The target, a lipoprotein from the bacterium Brachyspira pilosicoli (possibly one domain of it): MRKCNFLYFIFFIFLSCTSPYTDKNNNNIEKDNSELTLKERAGKYLGTDLGNPNASIRLDITEQGNINITLSIKDNIGIRTVTSDIDVSNKINDKILDLDIDALFYDPTDLYAPRKCKVTFKFISIQKVSISFTYRDHFYGTILEKE
The starting binder, a 93-residue minibinder: DDFFDFDFENDEEMNKEASKRFSKLLELYEEYKDDEDYPLIIAQRFLHYLSKFSKKGTFSDEVKELIKKLINLLKEKFPDILDNPEVKEFLKQ

Co-folded model of the target and the binder:
């Protein structure tokens, strides 16, 4: 319920952002973003949280339908790493522009792990994915770019 | 940063942190307002902060003005922000 306000706002914006292409090609050489399956989006993506330069997010989508999310937070003592693995094999051949999914996040230093978070993906292009989620009441969000 | 695991001693402490966070969002919005994708993430972060801080106490006049500025800027790109329950509750004041 409390996260529904973010979902309500996100849901509206996703509808507004249904236009395809595209940052690269004036000649329509590349496949339309709306026609890409989740499998075709497989790869590794990296970005830095918009509001915290010490927090980085890595996303790994496999052709087999696993999504790994790695949140790395640097502080004075070192790097704290929080991870999630999500099985999306049942969606791997689907054409997906937006994906909302419940994920379990594991931190070896957290007595109450795993923590359930709703993660929102917006697949902007073959090269860019928007990700956002709230972990332990802290918002993380950015545009990830394919490596 | 575990600021939501903190109990603020009073409204003054809450409003000091809220002022810092909302001021930073204004800076980010001015930096990224012409970007195609980042304004949405800023709007999401704004709604998160509004929800969390409004449950911790009463906003000062300074913080209320920051929130009003953000609502006015964000509604130009995202008019449905006005349908958000926490924004509605804030605007009733």

The site combines two kinds of surface. The target's strands offer a polar and aromatic stretch around Ser132, Thr134, Asp137, His138 and Phe139, running on to Ile143, with Arg80 and Ile73 nearby. Its N-terminal helix adds a greasy face that includes Phe6, Phe9 and Phe14, and the Leu50-Gly51 loop sits alongside. That N-terminal stretch resembles a lipoprotein signal peptide, which bacteria normally cleave off, so contacts there deserve caution.

The starting binder lays its second helix, roughly residues 38 to 52, across this site. Its Arg45 pairs with the target's Asp49, its Lys52 with Asp137, and its Ile41 covers Leu50 and Ile143.

Everything below, structures and outcomes alike, is a model's prediction that no experiment has checked. Each mutant is compared with the baseline, the best design so far.

## Leu28Met + His48Phe + Asn84Met

In the starting binder, Leu28 on helix 1 packs against the target's Leu50. His48 on helix 2 hydrogen-bonds to the backbone of Asp137 and rests on Phe139, while Asn84, in a loop, has no lasting contact. Following Leu28Met + His48Phe + Asn84Met, this binder is predicted to bind the target much more strongly, and it becomes the baseline. Phe48 now lies against Thr134, Asp137, His138 and Phe139, Met28 adds Gly51, and Met84 reaches the target's Phe9. More nonpolar surface on a partly greasy site probably helps, though the three substitutions can't be separated.

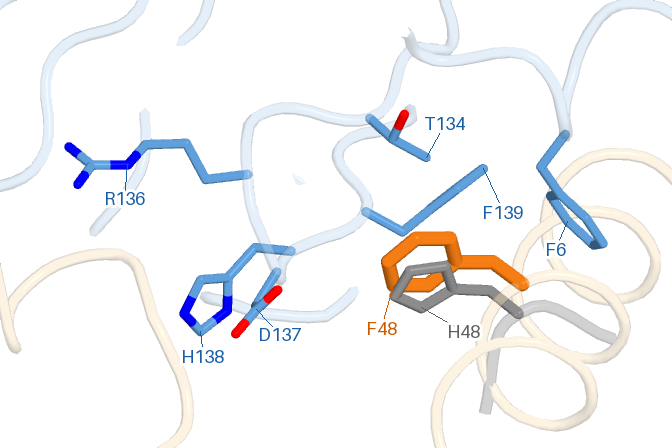
His48Phe beside the target's Phe6, Thr134, Arg136, Asp137, His138 and Phe139, with the old side chain gray, the new one orange and the target's residues blue. Throughout, dashed lines are the polar contacts of just the one model drawn; the discussion ignores those that don't recur across predictions.

## Phe3Gln + Arg45Asn + Lys52Tyr

Phe3, in the binder's N-terminal loop, packs against the target's Ile73, Asp75 and Arg80. Arg45 forms a salt bridge with Asp49 and hydrogen-bonds to the backbone of Phe139; Lys52 forms one with Asp137. Introduced into this binder, Phe3Gln + Arg45Asn + Lys52Tyr is predicted to be a severe setback for binding, so the baseline stays. The model finds no reliable bound arrangement, which leaves no new contacts to read. One aromatic ring and two positive charges vanish together, a plausible cause that can't be divided among them.

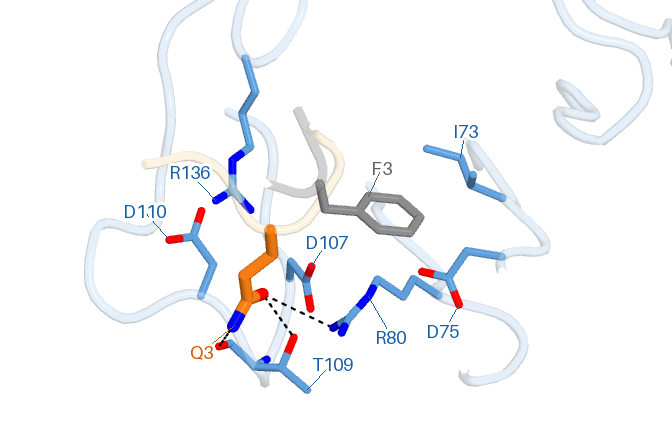
Phe3Gln near the target's Ile73, Asp75, Arg80 and Arg136.

## Ala43Ser + Gln44His + Asp80Asn

All three residues lie on helices. Gln44 hydrogen-bonds to the target's Ser132 and packs on Phe139. Ala43 has no steady contact, and Asp80 only grazes Ile13. Consider Ala43Ser + Gln44His + Asp80Asn. Relative to the running best, the affinity of this binder for the target is predicted to be greatly lowered, and the baseline is kept. Again the model settles on no trustworthy pose. Losing the Gln44 contacts may matter, but nothing here isolates a cause.

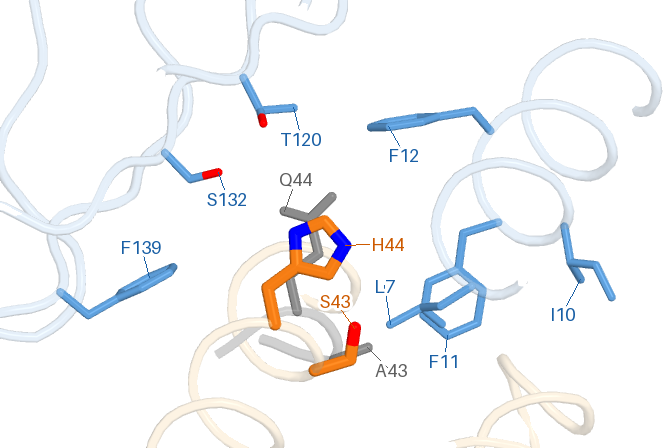
Gln44His and Ala43Ser near the target's Ile10, Ser132 and Phe139.

## Phe48Trp + Lys52Asn

Both positions are on helix 2. Phe48 covers the target's Thr134, Asp137, His138 and Phe139, and Lys52 forms its salt bridge with Asp137. Phe48Trp + Lys52Asn yields a binder that, compared to the running best, is predicted to grip the target far less firmly; the baseline stands. Trp48 keeps all its neighbors except Thr134, whereas Asn52 touches nothing steadily. The pose also shifts, costing Gln44 its hydrogen bond to Ser132. An uncharged Asn can't replace lysine's attraction to Asp137, a likely part of the loss.

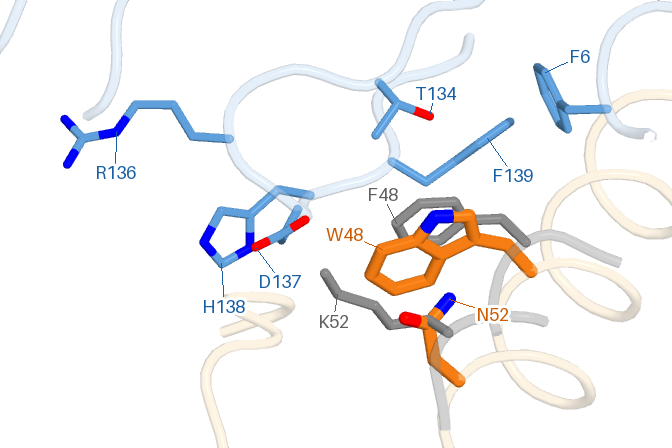
Phe48Trp and Lys52Asn near the target's Thr134, Asp137, His138 and Phe139.

## Phe3Leu + Arg45Gln

Phe3 sits against the target's Ile73, Asp75 and Arg80, and Arg45 holds Asp49 and Phe139. In this binder, Phe3Leu + Arg45Gln is predicted to reduce binding sharply, and the baseline doesn't change. No dependable pose emerges. Leucine is still greasy but lacks the aromatic ring, and glutamine lacks arginine's charge; either loss could contribute.

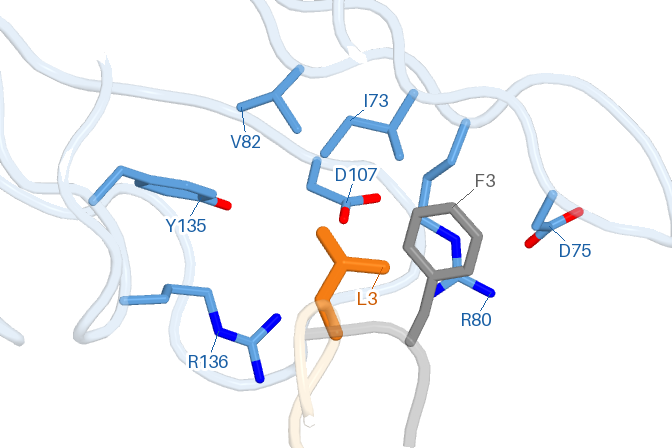
Phe3Leu near the target's Ile73, Asp75, Arg80 and Val82.

## Ser51Lys

Ser51, near the end of helix 2, has no lasting contact with the target. Predicted affinity class for Ser51Lys: badly compromised. The baseline remains. Lys51 makes no steady contact either, but the pose shifts: the binder's Asp37 gains a salt bridge with the target's Lys128, while Phe3 loses Asp75. This is a lone substitution, so the effect belongs to it, yet the contacts don't account for a drop this large.

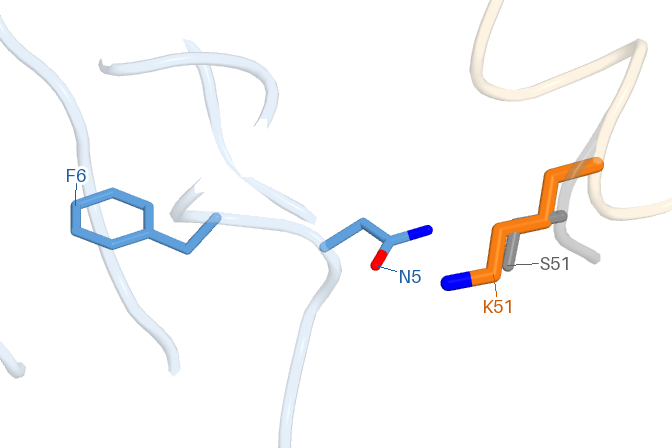
Ser51Lys near the target's Asn5 and Phe6.

## Tyr38Lys

Tyr38 opens helix 2, where it packs against the target's Leu50 and Ile143. Following Tyr38Lys, this binder is predicted to bind the target more strongly, and it becomes the new baseline. Lys38 keeps both contacts. Elsewhere, Asp5 now packs against Asp137 and Ile42 lets go of Leu50. Lysine's long carbon chain can cover greasy neighbors while its charge stays in water, which may be why it suits this spot.

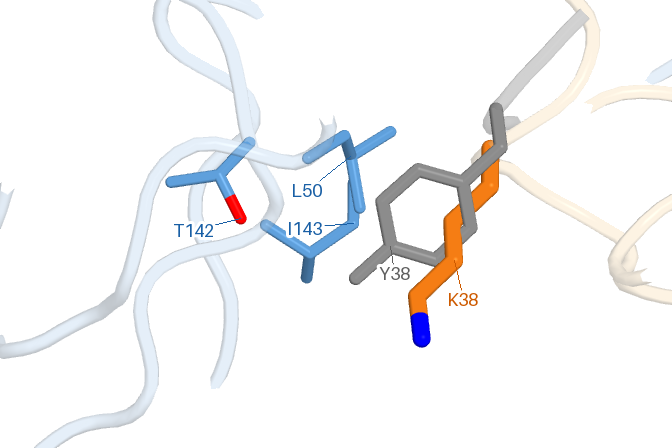
Tyr38Lys beside the target's Leu50, Thr142 and Ile143.

## Leu40Arg + Gln44Phe + Leu47Gln

These three lie on helix 2. Leu40 packs on the target's Phe14, Gln44 hydrogen-bonds to Ser132 and covers Phe139, and Leu47 has no steady contact. Introduced into this binder, Leu40Arg + Gln44Phe + Leu47Gln is predicted to be a setback for binding, so the baseline holds. Arg40 ends up near the target's Lys122, Phe44 keeps only Phe139, and Gln47 touches nothing firmly. The binder's Asp5 also loses its salt bridge with Arg136. Two positive charges close together repel, a probable share of the cost.

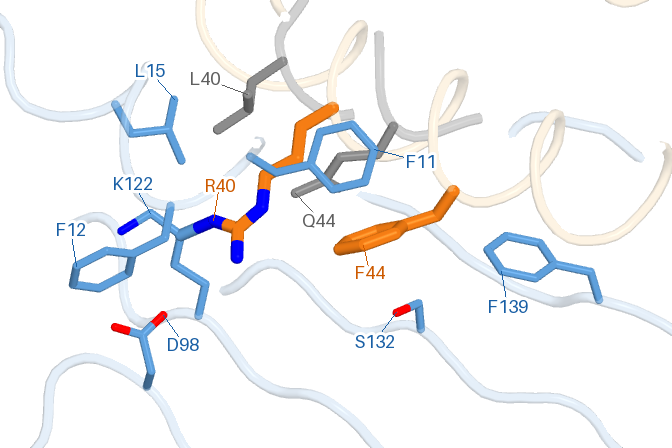
Gln44Phe and Leu40Arg near the target's Lys122, Ser132 and Phe139.

## Asp5Ala + Arg45Met + Phe78His

Asp5, in the N-terminal loop, pairs with the target's Arg136 but also sits near the like-charged Asp137. Arg45 bridges to Asp49 and covers Phe139, and Phe78, in a later loop, packs on Phe14. Consider Asp5Ala + Arg45Met + Phe78His. Relative to the running best, the affinity of this binder for the target is predicted to be neither raised nor lowered, and the baseline is retained. Ala5 touches nothing steadily, Met45 packs on Gly51 and Phe139, and His78 only brushes the target's Phe6. Removing Asp5 gives up an attraction and a repulsion at once, so the two may partly cancel.

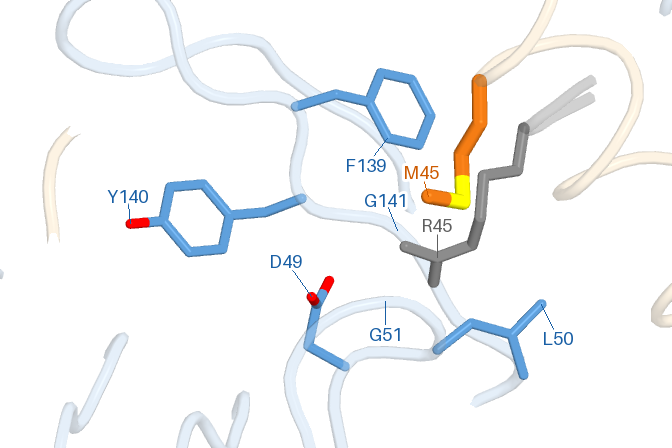
Arg45Met beside the target's Asp49, Leu50, Gly51 and Phe139.

## Arg45Gln + Phe78Ala

The same two contacts are at stake: Arg45 with the target's Asp49 and Phe139, and Phe78 with Phe14. Arg45Gln + Phe78Ala yields a binder that, compared to the running best, is predicted to grip the target less firmly. The baseline stays. Gln45 still packs on Phe139, but Ala78 reaches nothing, and the shifted pose loses the salt bridge between the binder's Asp5 and Arg136. Glutamine gives up arginine's charge without offering a greasy surface in return, which may explain part of the result.

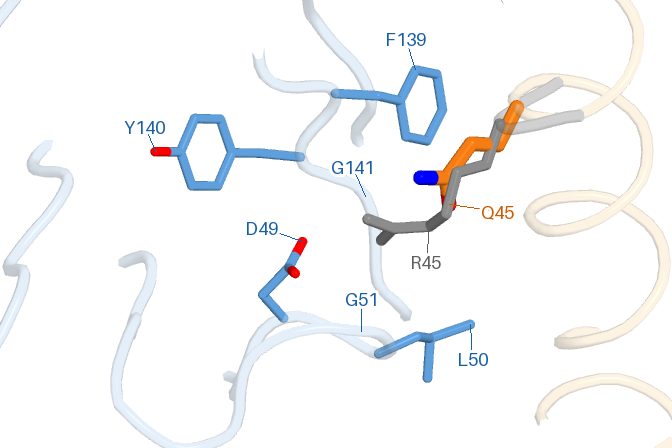
Arg45Gln beside the target's Asp49, Leu50, Gly51 and Phe139.

## Phe6Trp + Phe48Leu

The binder's Phe6, in the N-terminal loop, packs on the target's Asp137 and hydrogen-bonds to it through its backbone. Phe48 covers Thr134, Asp137, His138 and Phe139. In this binder, Phe6Trp + Phe48Leu is predicted to reduce binding strongly, and the baseline is unchanged. Trp6 now hydrogen-bonds to the backbone of Asp137 through its side chain, while Leu48 keeps only Phe139. Phe3 and Phe4 move onto His138, and Asp5 loses Arg136. Leucine has neither an aromatic ring nor a polar group to offer at position 48, but Trp6 may be just as responsible.

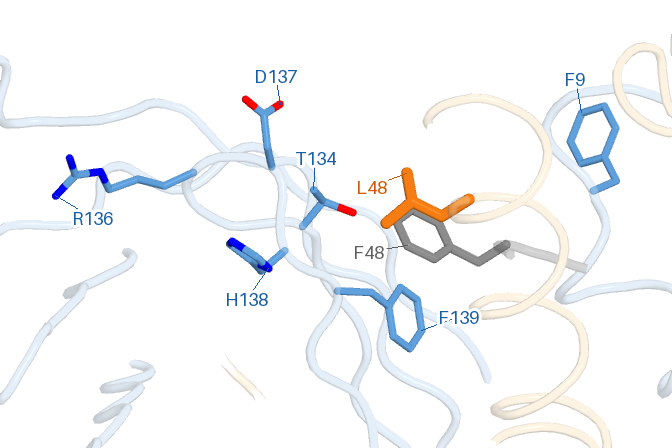
Phe48Leu near the target's Thr134, Asp137, His138 and Phe139.

## Phe6Arg + Asp35His + Glu36Asp

The binder's Phe6 holds the target's Asp137 as before. Asp35 and Glu36, in the loop before helix 2, have no steady contacts. Predicted affinity class for Phe6Arg + Asp35His + Glu36Asp: badly compromised. The baseline stands. None of the three new residues touches the target steadily, and the pose shifts. Replacing a greasy ring with a charged chain probably costs the loop its hold, though the other two substitutions can't be ruled out.

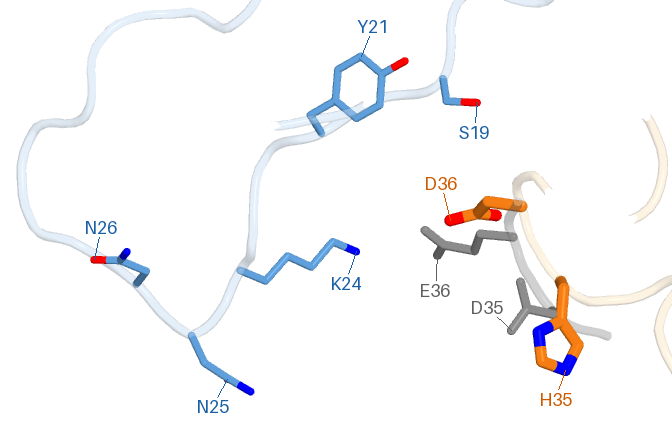
Glu36Asp and Asp35His near the target's Ser19, Tyr21, Lys24, Asn25 and Asn26.

## Glu36Leu

Glu36 makes no lasting contact with the target. Following Glu36Leu, this binder is predicted to bind the target about as strongly as before, and the baseline is kept. Leu36 makes no steady contact either, despite some shift in the pose. A position that touches little has little to lose.

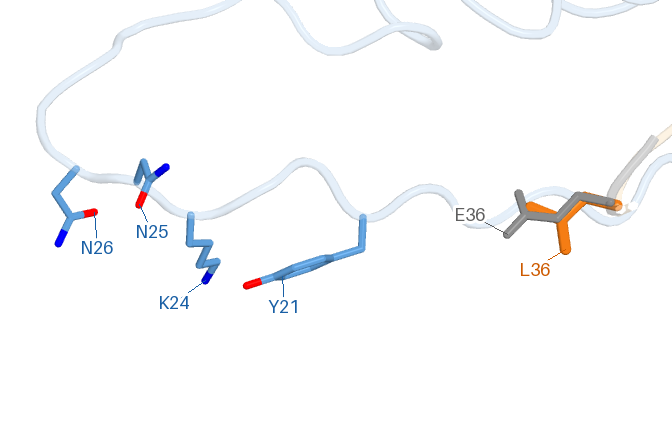
Glu36Leu near the target's Tyr21, Lys24, Asn25 and Asn26.

## Glu36Asn + Phe48Asn

Glu36 is free of the target, while Phe48 covers Thr134, Asp137, His138 and Phe139. Introduced into this binder, Glu36Asn + Phe48Asn is predicted to be a roughly neutral change for binding, so the baseline remains. Asn36 stays free. Asn48 keeps Phe139 and hydrogen-bonds to Thr134, and the binder's Phe4 gains Ile73, Val82 and Tyr135. That polar contact and the fresh aromatic packing may make up for the lost ring.

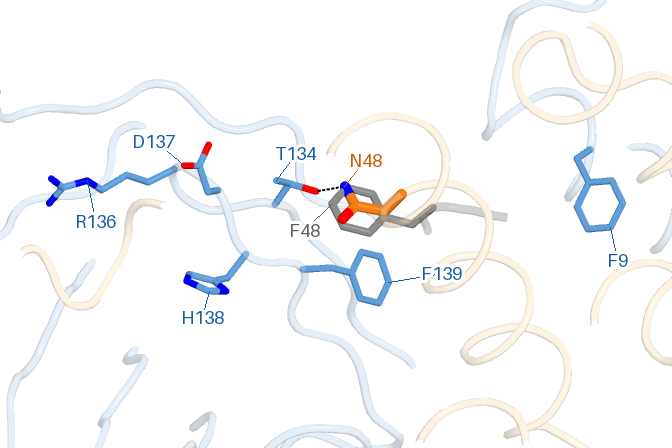
Phe48Asn near the target's Thr134, Asp137, His138 and Phe139.

## Tyr32Asp

Tyr32, on helix 1, only grazes the target's Leu50. Consider Tyr32Asp. Relative to the running best, the affinity of this binder for the target is predicted to be lowered, and the baseline stays. Asp32 has no steady contact, and the shifted pose costs the binder's Asp5 its salt bridge with Arg136. A short, charged side chain is a poor neighbor for leucine, which may be where the trouble starts.

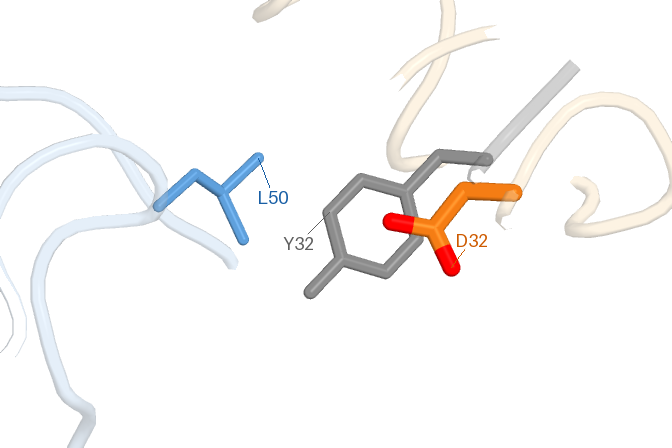
Tyr32Asp near the target's Leu50.

## Arg45Met + Phe90Leu

Arg45 forms its salt bridge with the target's Asp49 and packs on Phe139; Phe90, on the last helix, has no steady contact. Arg45Met + Phe90Leu yields a binder that, compared to the running best, is predicted to grip the target more firmly, and it becomes the baseline. Met45 packs on Gly51 and Phe139, while Leu90 remains clear of the target. In the N-terminal loop, Asp1 gains a salt bridge with Arg80, and Phe4 settles on Ile73 and Val82. Greasy, uncharged methionine suits Phe139, a likely contributor, although Phe90Leu arrives with it.

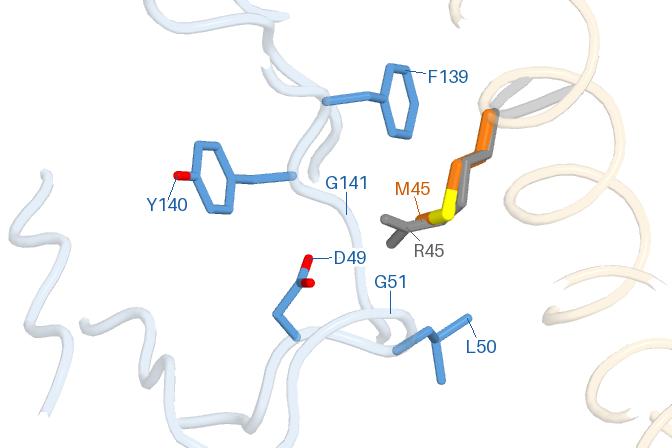
Arg45Met beside the target's Asp49, Leu50, Gly51 and Phe139.

## Tyr32Leu + Leu47Ile + Phe78Trp

Tyr32 grazes the target's Leu50, Leu47 grazes Phe6, and Phe78 has no steady contact in this baseline. In this binder, Tyr32Leu + Leu47Ile + Phe78Trp is predicted to reduce binding severely, and the baseline doesn't move. Ile47 actually gains Ile10, Phe12 and Phe14, and Trp78 gains Phe14. Meanwhile Phe4 loses Ile73 and Val82, and Phe3 swaps Asp75 for Tyr135. The weakened N-terminal loop may matter, but the contacts don't explain so large a fall.

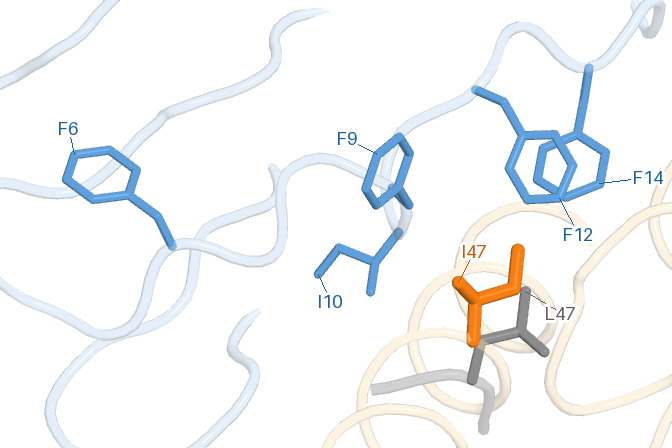
Leu47Ile near the target's Phe6, Phe9, Ile10, Phe12 and Phe14.

## Phe3Leu + Ile41Val

Phe3 packs on the target's Ile73, Asp75 and Arg80. Ile41, on helix 2, covers Leu50, Gly141, Thr142 and Ile143. Predicted affinity class for Phe3Leu + Ile41Val: badly compromised. The baseline is retained. Leu3 makes no steady contact, and Val41 loses Ile143. Nearby, Asp1 drops its salt bridge with Arg80 and Phe4 leaves Ile73. Both new side chains offer less surface than the old ones, a reasonable though unseparated explanation.

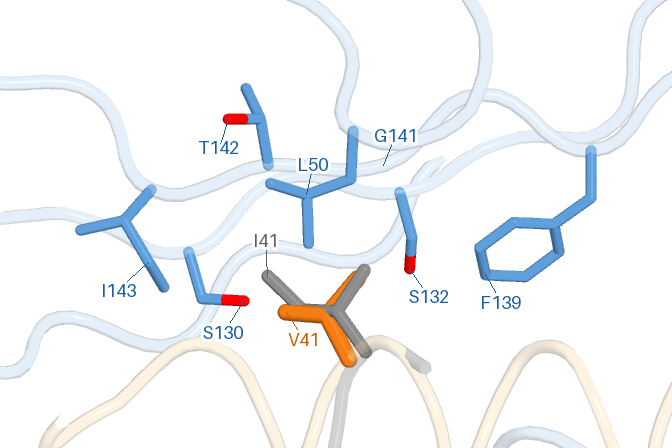
Ile41Val near the target's Leu50, Gly141, Thr142 and Ile143.

## What this target wants from a binder

The best design overall is the Arg45Met + Phe90Leu mutant, which also carries Leu28Met, Tyr38Lys, His48Phe and Asn84Met, and is predicted to bind far better than the start: DDFFDFDFENDEEMNKEASKRFSKLLEMYEEYKDDEDKPLIIAQMFLFYLSKFSKKGTFSDEVKELIKKLINLLKEKFPDILDMPEVKELLKQ

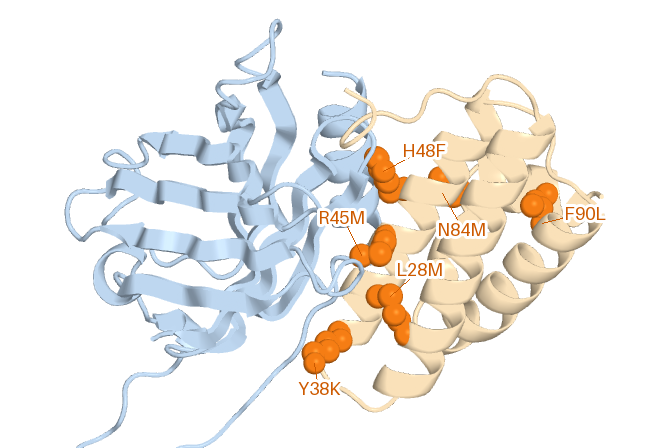
The whole complex, with the target pale blue, the binder pale orange and the side chains that differ from the start as orange spheres.

The predictions favor two anchors. One is the N-terminal loop. Aromatic Phe3 and Phe4 cover the target's Ile73 and Arg80, and Phe6 packs on Asp137 and His138. Every mutant that replaces Phe3 or Phe6 falls far behind, though always with other substitutions aboard. Asp1 and Asp5 can pair with Arg80 and Arg136, but Asp5 also crowds Asp137, and its loss is tolerated in one combination.

The other anchor is helix 2. Leu40 and Ile41 supply greasy cover, and Gln44 matches Ser132. Position 45 seems to prefer methionine, and asparagine or glutamine there accompanies weaker predictions. Position 48 suits phenylalanine; asparagine passes in one pairing, while leucine and tryptophan appear only in poor ones. Position 52 calls for a positive charge facing Asp137.

The single substitutions speak most clearly: lysine is favored at 38, aspartate is disfavored at 32 and lysine at 51, and position 36 accepts leucine. What to avoid, then, is trimming the aromatic loop, losing the charge at 52, or placing positive charge near the target's Lys122.